# Fitting a helical minibinder to a DUF7352 protein

How do you cover a patch of aromatic side chains without stranding the polar groups around it? That is the problem posed by this site on a DUF7352 domain-containing protein from Elizabethkingia, where greasy strands lie beside loops rich in hydrogen-bonding groups.

The target, possibly one domain of the full protein: MQTIHKYPLKLQSRQQVDIPYPANIIKADVQNGNIFIWAICNPSFEPVTKIIEMFGTGEKMENAVRNHIDTVQVNSFVWHIFEKSH

The starting minibinder, 93 residues long: MRAYREIKALHDEFEGNPNATKEENLEYVRRLRGIAKEALVIARERGASEDVQEKLVEIIERAEEALKKRKPIQRIELAFMLFHVVKVLESLQ

Here is the predicted structure of the unmutated complex.
Amino acid sequence: MQTIHKYPLKLQSRQQVDIPYPANIIKADVQNGNIFIWAICNPSFEPVTKIIEMFGTGEKMENAVRNHIDTVQVNSFVWHIFEKSH
Amino acid sequence: MRAYREIKALHDEFEGNPNATKEENLEYVRRLRGIAKEALVIARERGASEDVQEKLVEIIERAEEALKKRKPIQRIELAFMLFHVVKVLESLQ
Repeated sequence: MQTIHKYPLKLQSRQQVDIPYPANIIKADVQNGNIFIWAICNPSFEPVTKIIEMFGTGEKMENAVRNHIDTVQVNSFVWHIFEKSH
Repeated sequence: MRAYREIKALHDEFEGNPNATKEENLEYVRRLRGIAKEALVIARERGASEDVQEKLVEIIERAEEALKKRKPIQRIELAFMLFHVVKVLESLQ
């Protein structure tokens, strides 16, 4: 049975988050100053490792295949959050 | 790069001190201001975007205000200020 769980992000440029299959990330947002991602998962299935990257506006990005998850704002800071392909 | 090592160390120290006192907070702010000023010089020398440079100026001004008024910066706000400078210096290496 599928459900939606949220996962906290650390303030790191690149991090790994383990999410049960299918691990479809559908949103990022801020709650109480912390950044979270929400994903469709099945808790009884094996986890998938997701690589999450965070970039500020105007920041240089090395070429890579990435899927944009969301762009969030915390006070005056804007963060563009991506899922990087393996 | 020395500036990157400095901001990473500061960020790690801050993260490891969740119950910082007012004086500890202001000391983090003072160190952040100095490193952010170095970062702005480097960013301008290396042609960083206007967005990057403007945000660094905002961070410096916010830090100077807090130091002048001796008013600590809320932990969440300071965490994002530090992280931004980490990101800028990381990208400029």

Nothing here comes from an experiment: structures and binding effects alike are computed. Each step edits the best design so far, called the parent sequence, which changes only where noted. Residues belong to the binder unless marked as the target's.

## 1. M81F

Problem: M81, on helix 4, rests against target F77. What does M81F do?

Solution: Predicted affinity falls. F81 meets the same target ring and E58 gains a hydrogen bond to target S76, so the contacts leave the drop unexplained.

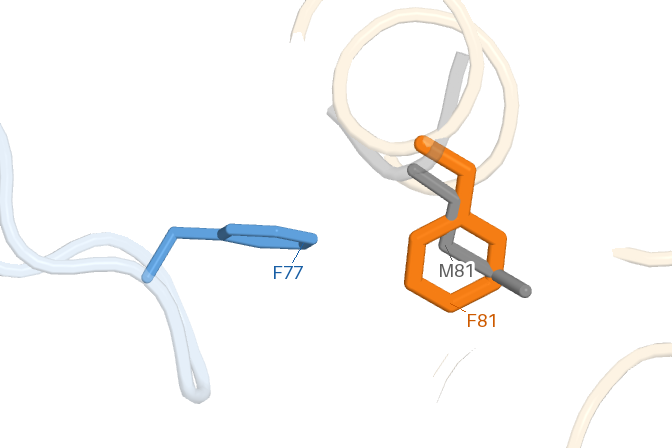
M81F beside target F77, with the old side chain gray, the new one orange and the target blue. These views use one predicted model apiece and draw its polar contacts as dashes; the description keeps to bonds found in a majority of the models.

## 2. R62K and H84Y

Problem: R62, on helix 3, has no lasting partner, while H84, on helix 4, lies against target F77 and W79. How do R62K and H84Y fare?

Solution: Computed binding goes up, and both edits join the parent sequence. K62 hydrogen-bonds to target S76, as does E58, and Y84 keeps both aromatic neighbors. The added bonds or the larger ring could be responsible.

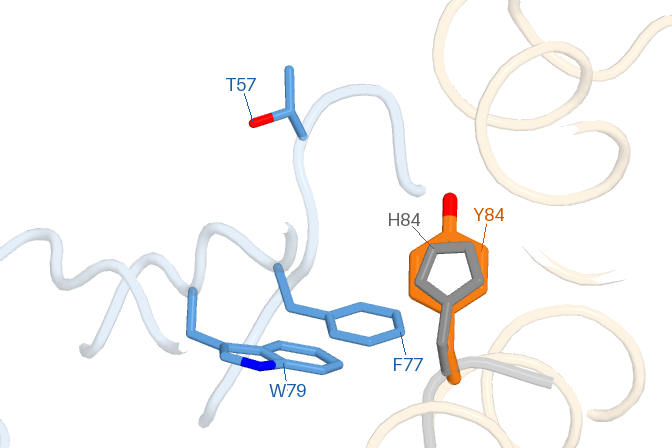
H84Y with target T57, F77 and W79.

## 3. V52S and F83V

Problem: V52, on helix 3, grazes target T57 through E59, and F83, on helix 4, contacts target L11, Q12 and W79. What follows from V52S and F83V?

Solution: Predicted affinity falls sharply. S52 holds no contact, V83 retains only target W79, and S49 and D51 release target G58 and T57. Lost coverage is a plausible cause, though neither edit is isolated.

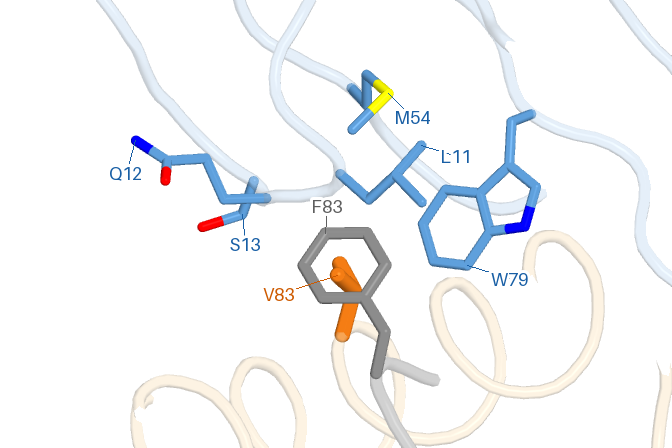
F83V with target L11, Q12 and W79.

## 4. D51H and S91Y

Problem: D51, on helix 3, leans on target T57, while S91, on helix 4, is unengaged. What about D51H with S91Y?

Solution: The predicted effect is negative. Y91 reaches target E59, but H51 only skims target T57, S49 loses target G58, and K62 loses its bond to target S76. The losses seem to outweigh the gain.

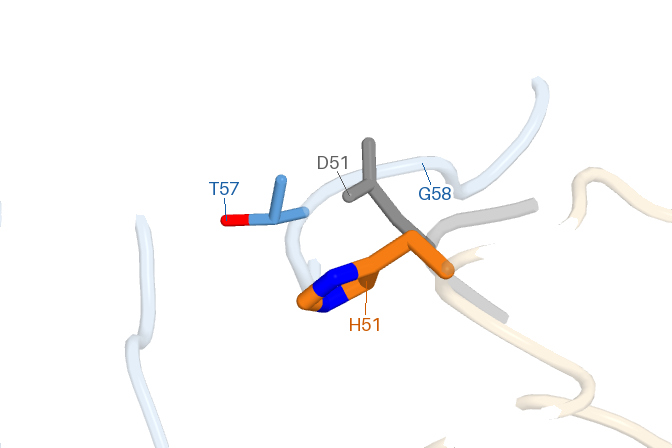
D51H near target T57 and G58.

## 5. A79Y and F83W

Problem: On helix 4, A79 brushes target L11, and F83 covers target L11, Q12 and W79. How does the site take A79Y and F83W?

Solution: The calculation strongly disfavors the pair. Y79 settles against target L11, but W83 keeps only target W79. Perhaps the two bulky rings fit poorly beside this loop.

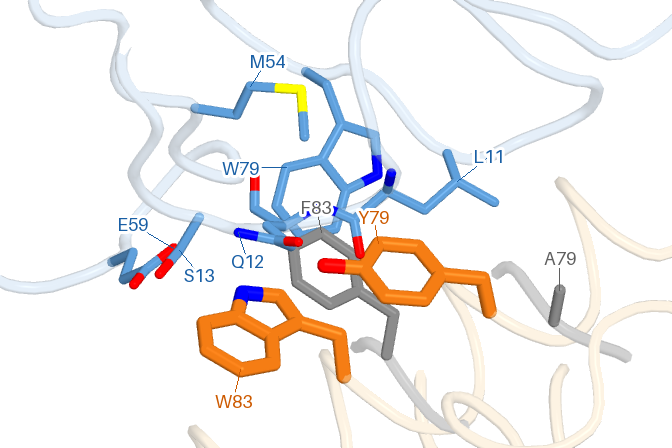
F83W and A79Y with target L11, Q12 and W79.

## 6. A79Y

Problem: A79 sits just within reach of target L11. What does A79Y do alone?

Solution: Computed binding goes down. Y79 again meets target L11, while K55 loses a hydrogen bond to target S76. The milder drop suggests that F83W adds its own cost in step 5.

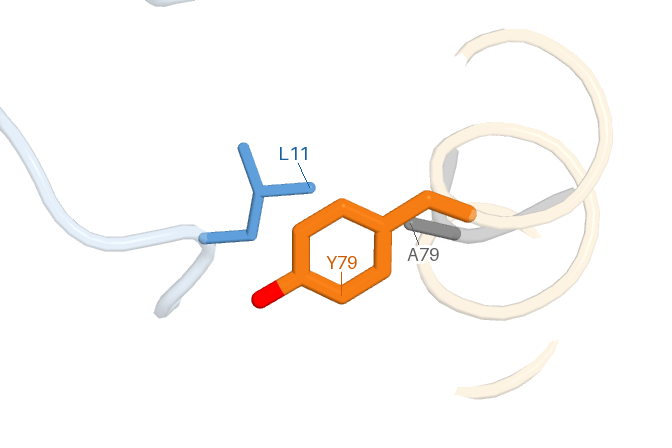
A79Y beside target L11.

## 7. A79M and F83L

Problem: A79 borders target L11, which F83 touches along with target Q12 and W79. What happens with the aliphatic edits A79M and F83L?

Solution: This design is far inferior by the score. M79 contacts target L11 as L83 lets go of it, and S49 and D51 lose their partners. New hydrogen bonds from H11 and E15 to target L11 and Q12 apparently cannot compensate.

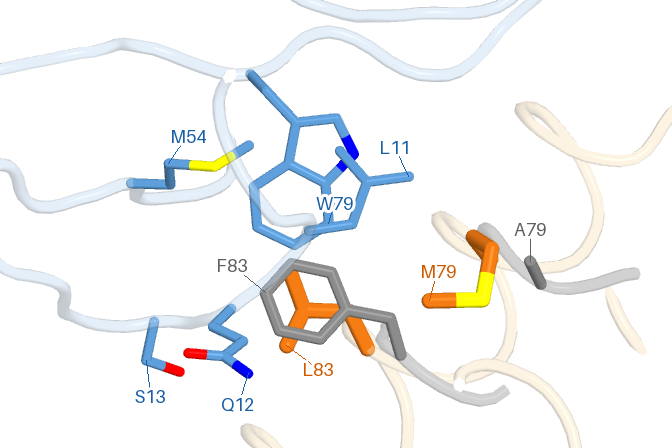
F83L and A79M with target L11, Q12 and W79.

## 8. K55Q and S91D

Problem: K55, on helix 3, hydrogen-bonds to the backbone and side chain of target S76 and lies along target F77. S91 is free. What do K55Q and S91D change?

Solution: Predicted affinity falls. Q55 keeps the other contacts but loses the backbone bond, and D91 merely grazes target K60. The missing bond may matter, though either edit could contribute.

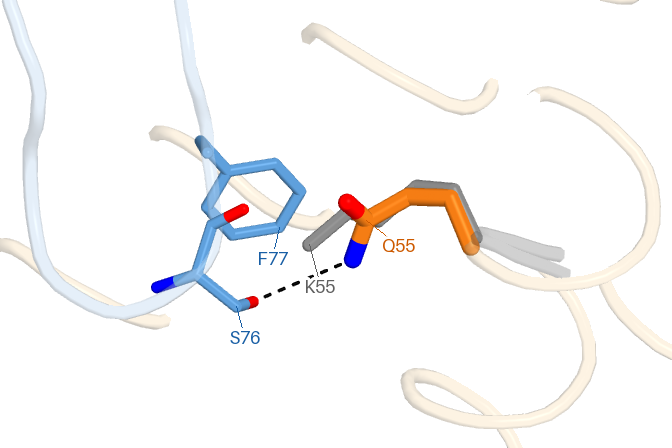
K55Q with target S76 and F77.

## 9. V52P

Problem: V52 lightly brushes target T57, G58 and E59. How does V52P compare?

Solution: Computed binding is about level, and the parent sequence stays. P52, S49 and D51 disengage from that loop, while H11 bonds to target L11 and I76 reaches target V30 and V74. These shifts may cancel.

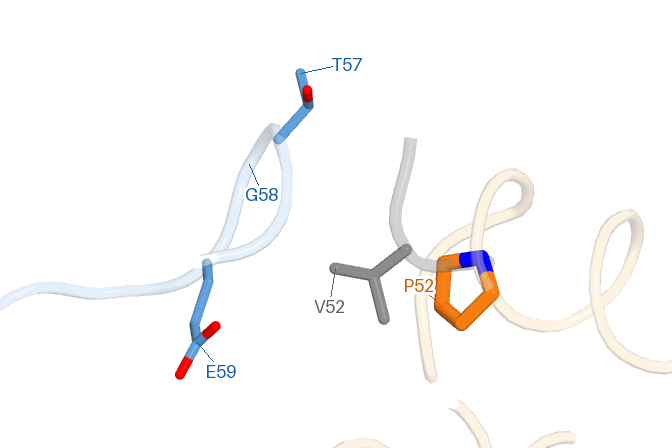
V52P near target T57, G58 and E59.

## 10. F80V

Problem: F80, on helix 4, spans target L11, I35, V74, F77 and W79. What is the effect of F80V?

Solution: Predicted affinity hardly moves, and the edit is not kept. V80 touches only target V74 and F77. Either the ring contributes less than its contacts suggest, or shifts elsewhere, including an E77 bond to target N75, compensate.

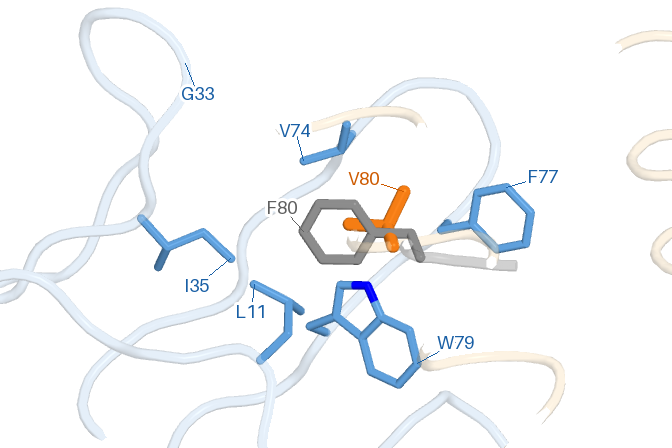
F80V among target L11, I35, V74, F77 and W79.

## 11. K87F

Problem: K87, on helix 4, forms a salt bridge with target E59, hydrogen-bonds to target S13 and the target M54 backbone, and flanks target W79. What does K87F bring?

Solution: The edit is disfavored by the calculation. F87 contacts target S13, F55, E59 and W79, but offers no charge or hydrogen-bond donor, which probably explains the loss.

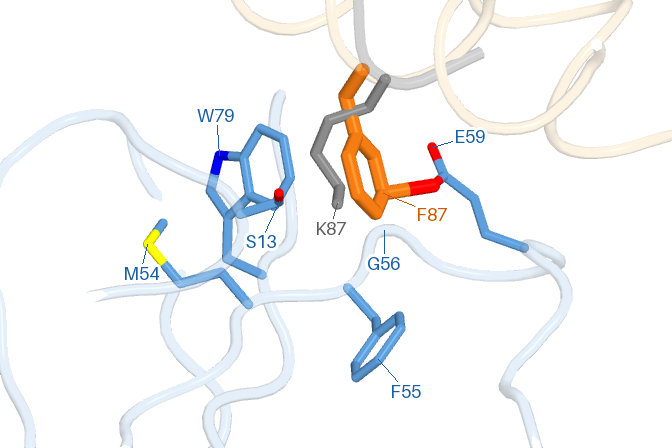
K87F with target S13, M54, F55, E59 and W79.

## 12. F80N

Problem: F80 still sits among target L11, I35, V74, F77 and W79. How does the polar edit F80N fare?

Solution: Predicted affinity rises sharply, and N80 enters the parent sequence. It touches target V74 and F77, as valine does, but also hydrogen-bonds to target W79. Since valine is neutral here, that bond is the likely source of the gain. Tryptophan, though greasy, has a ring NH that an amide oxygen can satisfy.

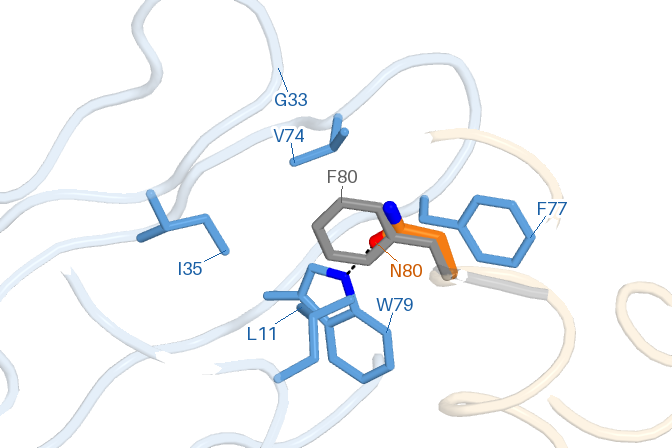
F80N among target V74, F77 and W79.

## 13. F83Y and K87Y

Problem: F83 now contacts target L11, Q12, S13, M54 and W79, while K87 bonds to target S13, M54 and E59. What comes of F83Y with K87Y?

Solution: The predicted effect is strongly negative. Y83 gains a bond to the target S13 backbone, but Y87 gives up lysine's salt bridge and hydrogen bonds. That echoes step 11, although F83Y may share the blame.

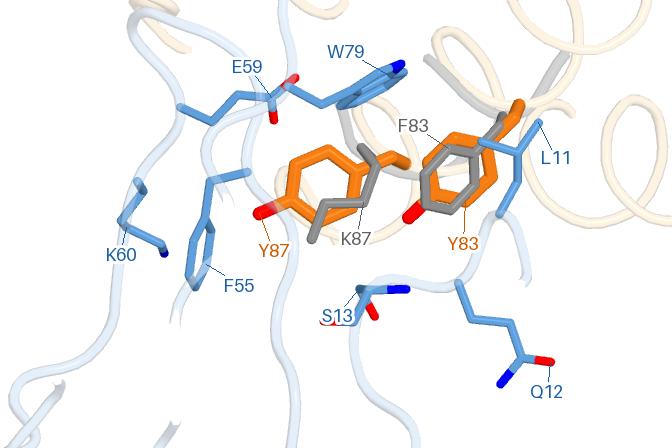
K87Y and F83Y with target S13, F55, E59 and W79.

## 14. H11R

Problem: The binder's H11, on helix 1, only skims target L11. What does H11R do?

Solution: The design is superior by the score and becomes the parent sequence. R11 hydrogen-bonds to the target L11 backbone, probably helped by its longer reach, even as E90 loses its bond to target S13.

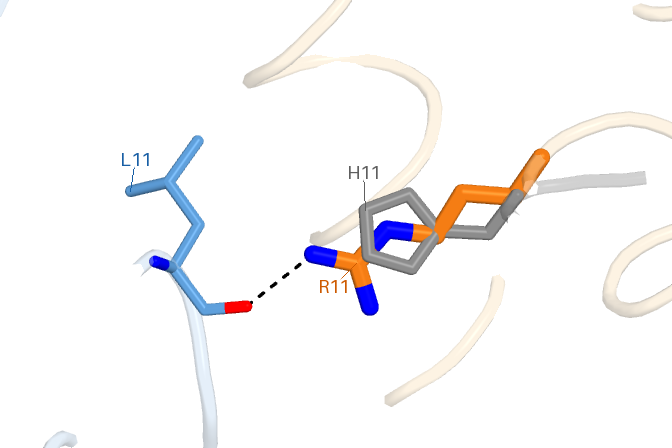
H11R beside target L11.

## 15. F83I

Problem: F83 lies against target L11, Q12 and W79. How does F83I compare?

Solution: The predicted effect is neutral, so F83 stays. I83 keeps target L11 and W79, suggesting that a side chain bridging them need not be aromatic.

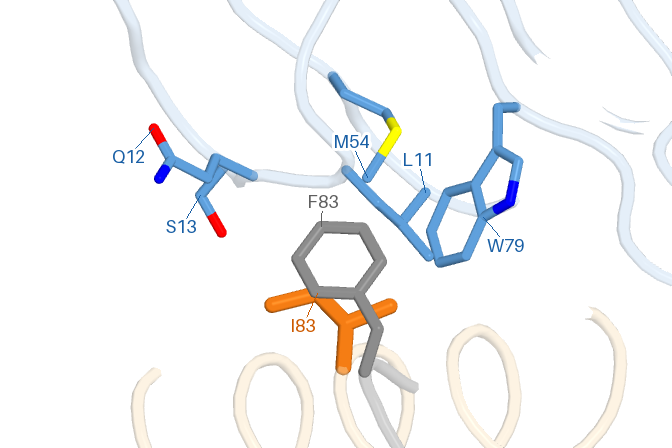
F83I with target L11, Q12 and W79.

## 16. K55F

Problem: K55 bonds to target S76 and runs alongside target F77. What happens with K55F?

Solution: Computed binding goes down. F55 touches both but hydrogen-bonds to neither, E58 loses target S76, and I59 loses target F77. A ring seems a poor substitute for those polar links.

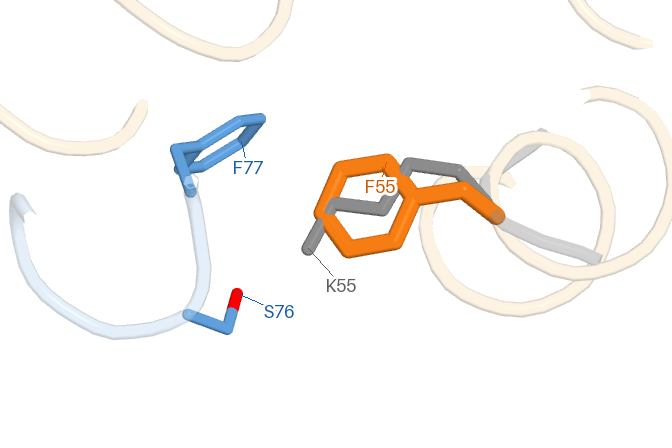
K55F with target S76 and F77.

## 17. E90S

Problem: E90, on helix 4, now just grazes target S13. What does E90S change?

Solution: Predicted affinity holds steady, and E90 stays. S90 makes no lasting contact, but there is probably little to lose here.

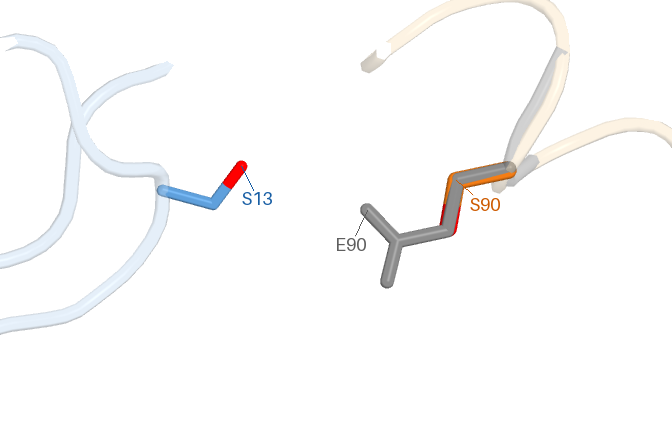
E90S near target S13.

## 18. K55N and E90D

Problem: K55 engages target S76 and F77, and E90 brushes target S13. How do K55N and E90D fare?

Solution: The pair is inferior by the score. Neither shorter side chain holds the target, and E58 loses target S76. Given steps 16 and 17, K55N is the likelier cause.

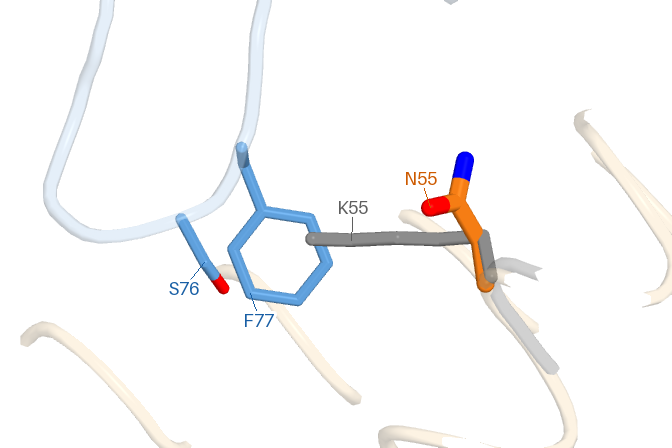
K55N with target S76 and F77.

## What this target wants

The best design carries H11R, R62K, F80N and H84Y, and its predicted affinity is far above that of the start.

Its sequence: MRAYREIKALRDEFEGNPNATKEENLEYVRRLRGIAKEALVIARERGASEDVQEKLVEIIEKAEEALKKRKPIQRIELANMLFYVVKVLESLQ

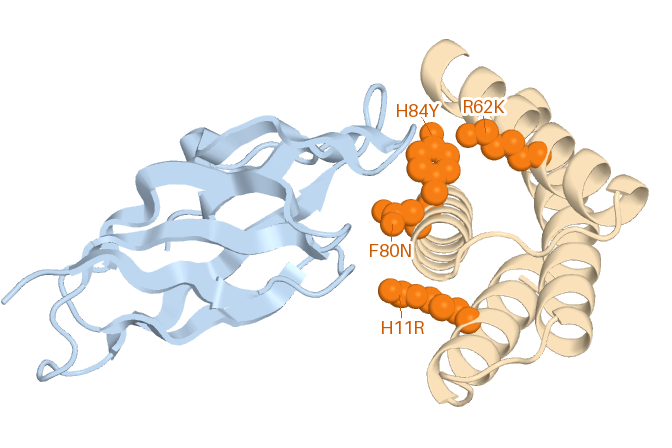
The final complex, with the target pale blue, the binder pale orange and the edited side chains as orange spheres.

The predictions favor helix 4 covering target F77 and W79 with a mix of hydrophobic and polar contacts. That means asparagine at 80 to bond with the tryptophan, methionine at 81, phenylalanine or isoleucine at 83, and tyrosine at 84, which is tested only together with K62.

Around this patch they favor long, positively charged donors: K55 at target S76, supported by K62; K87 at target S13, M54 and E59; and R11 at the target L11 backbone. They argue against rings at 55, 79, 81 and 87 and, less certainly, against tryptophan at 83 or shorter side chains at 55.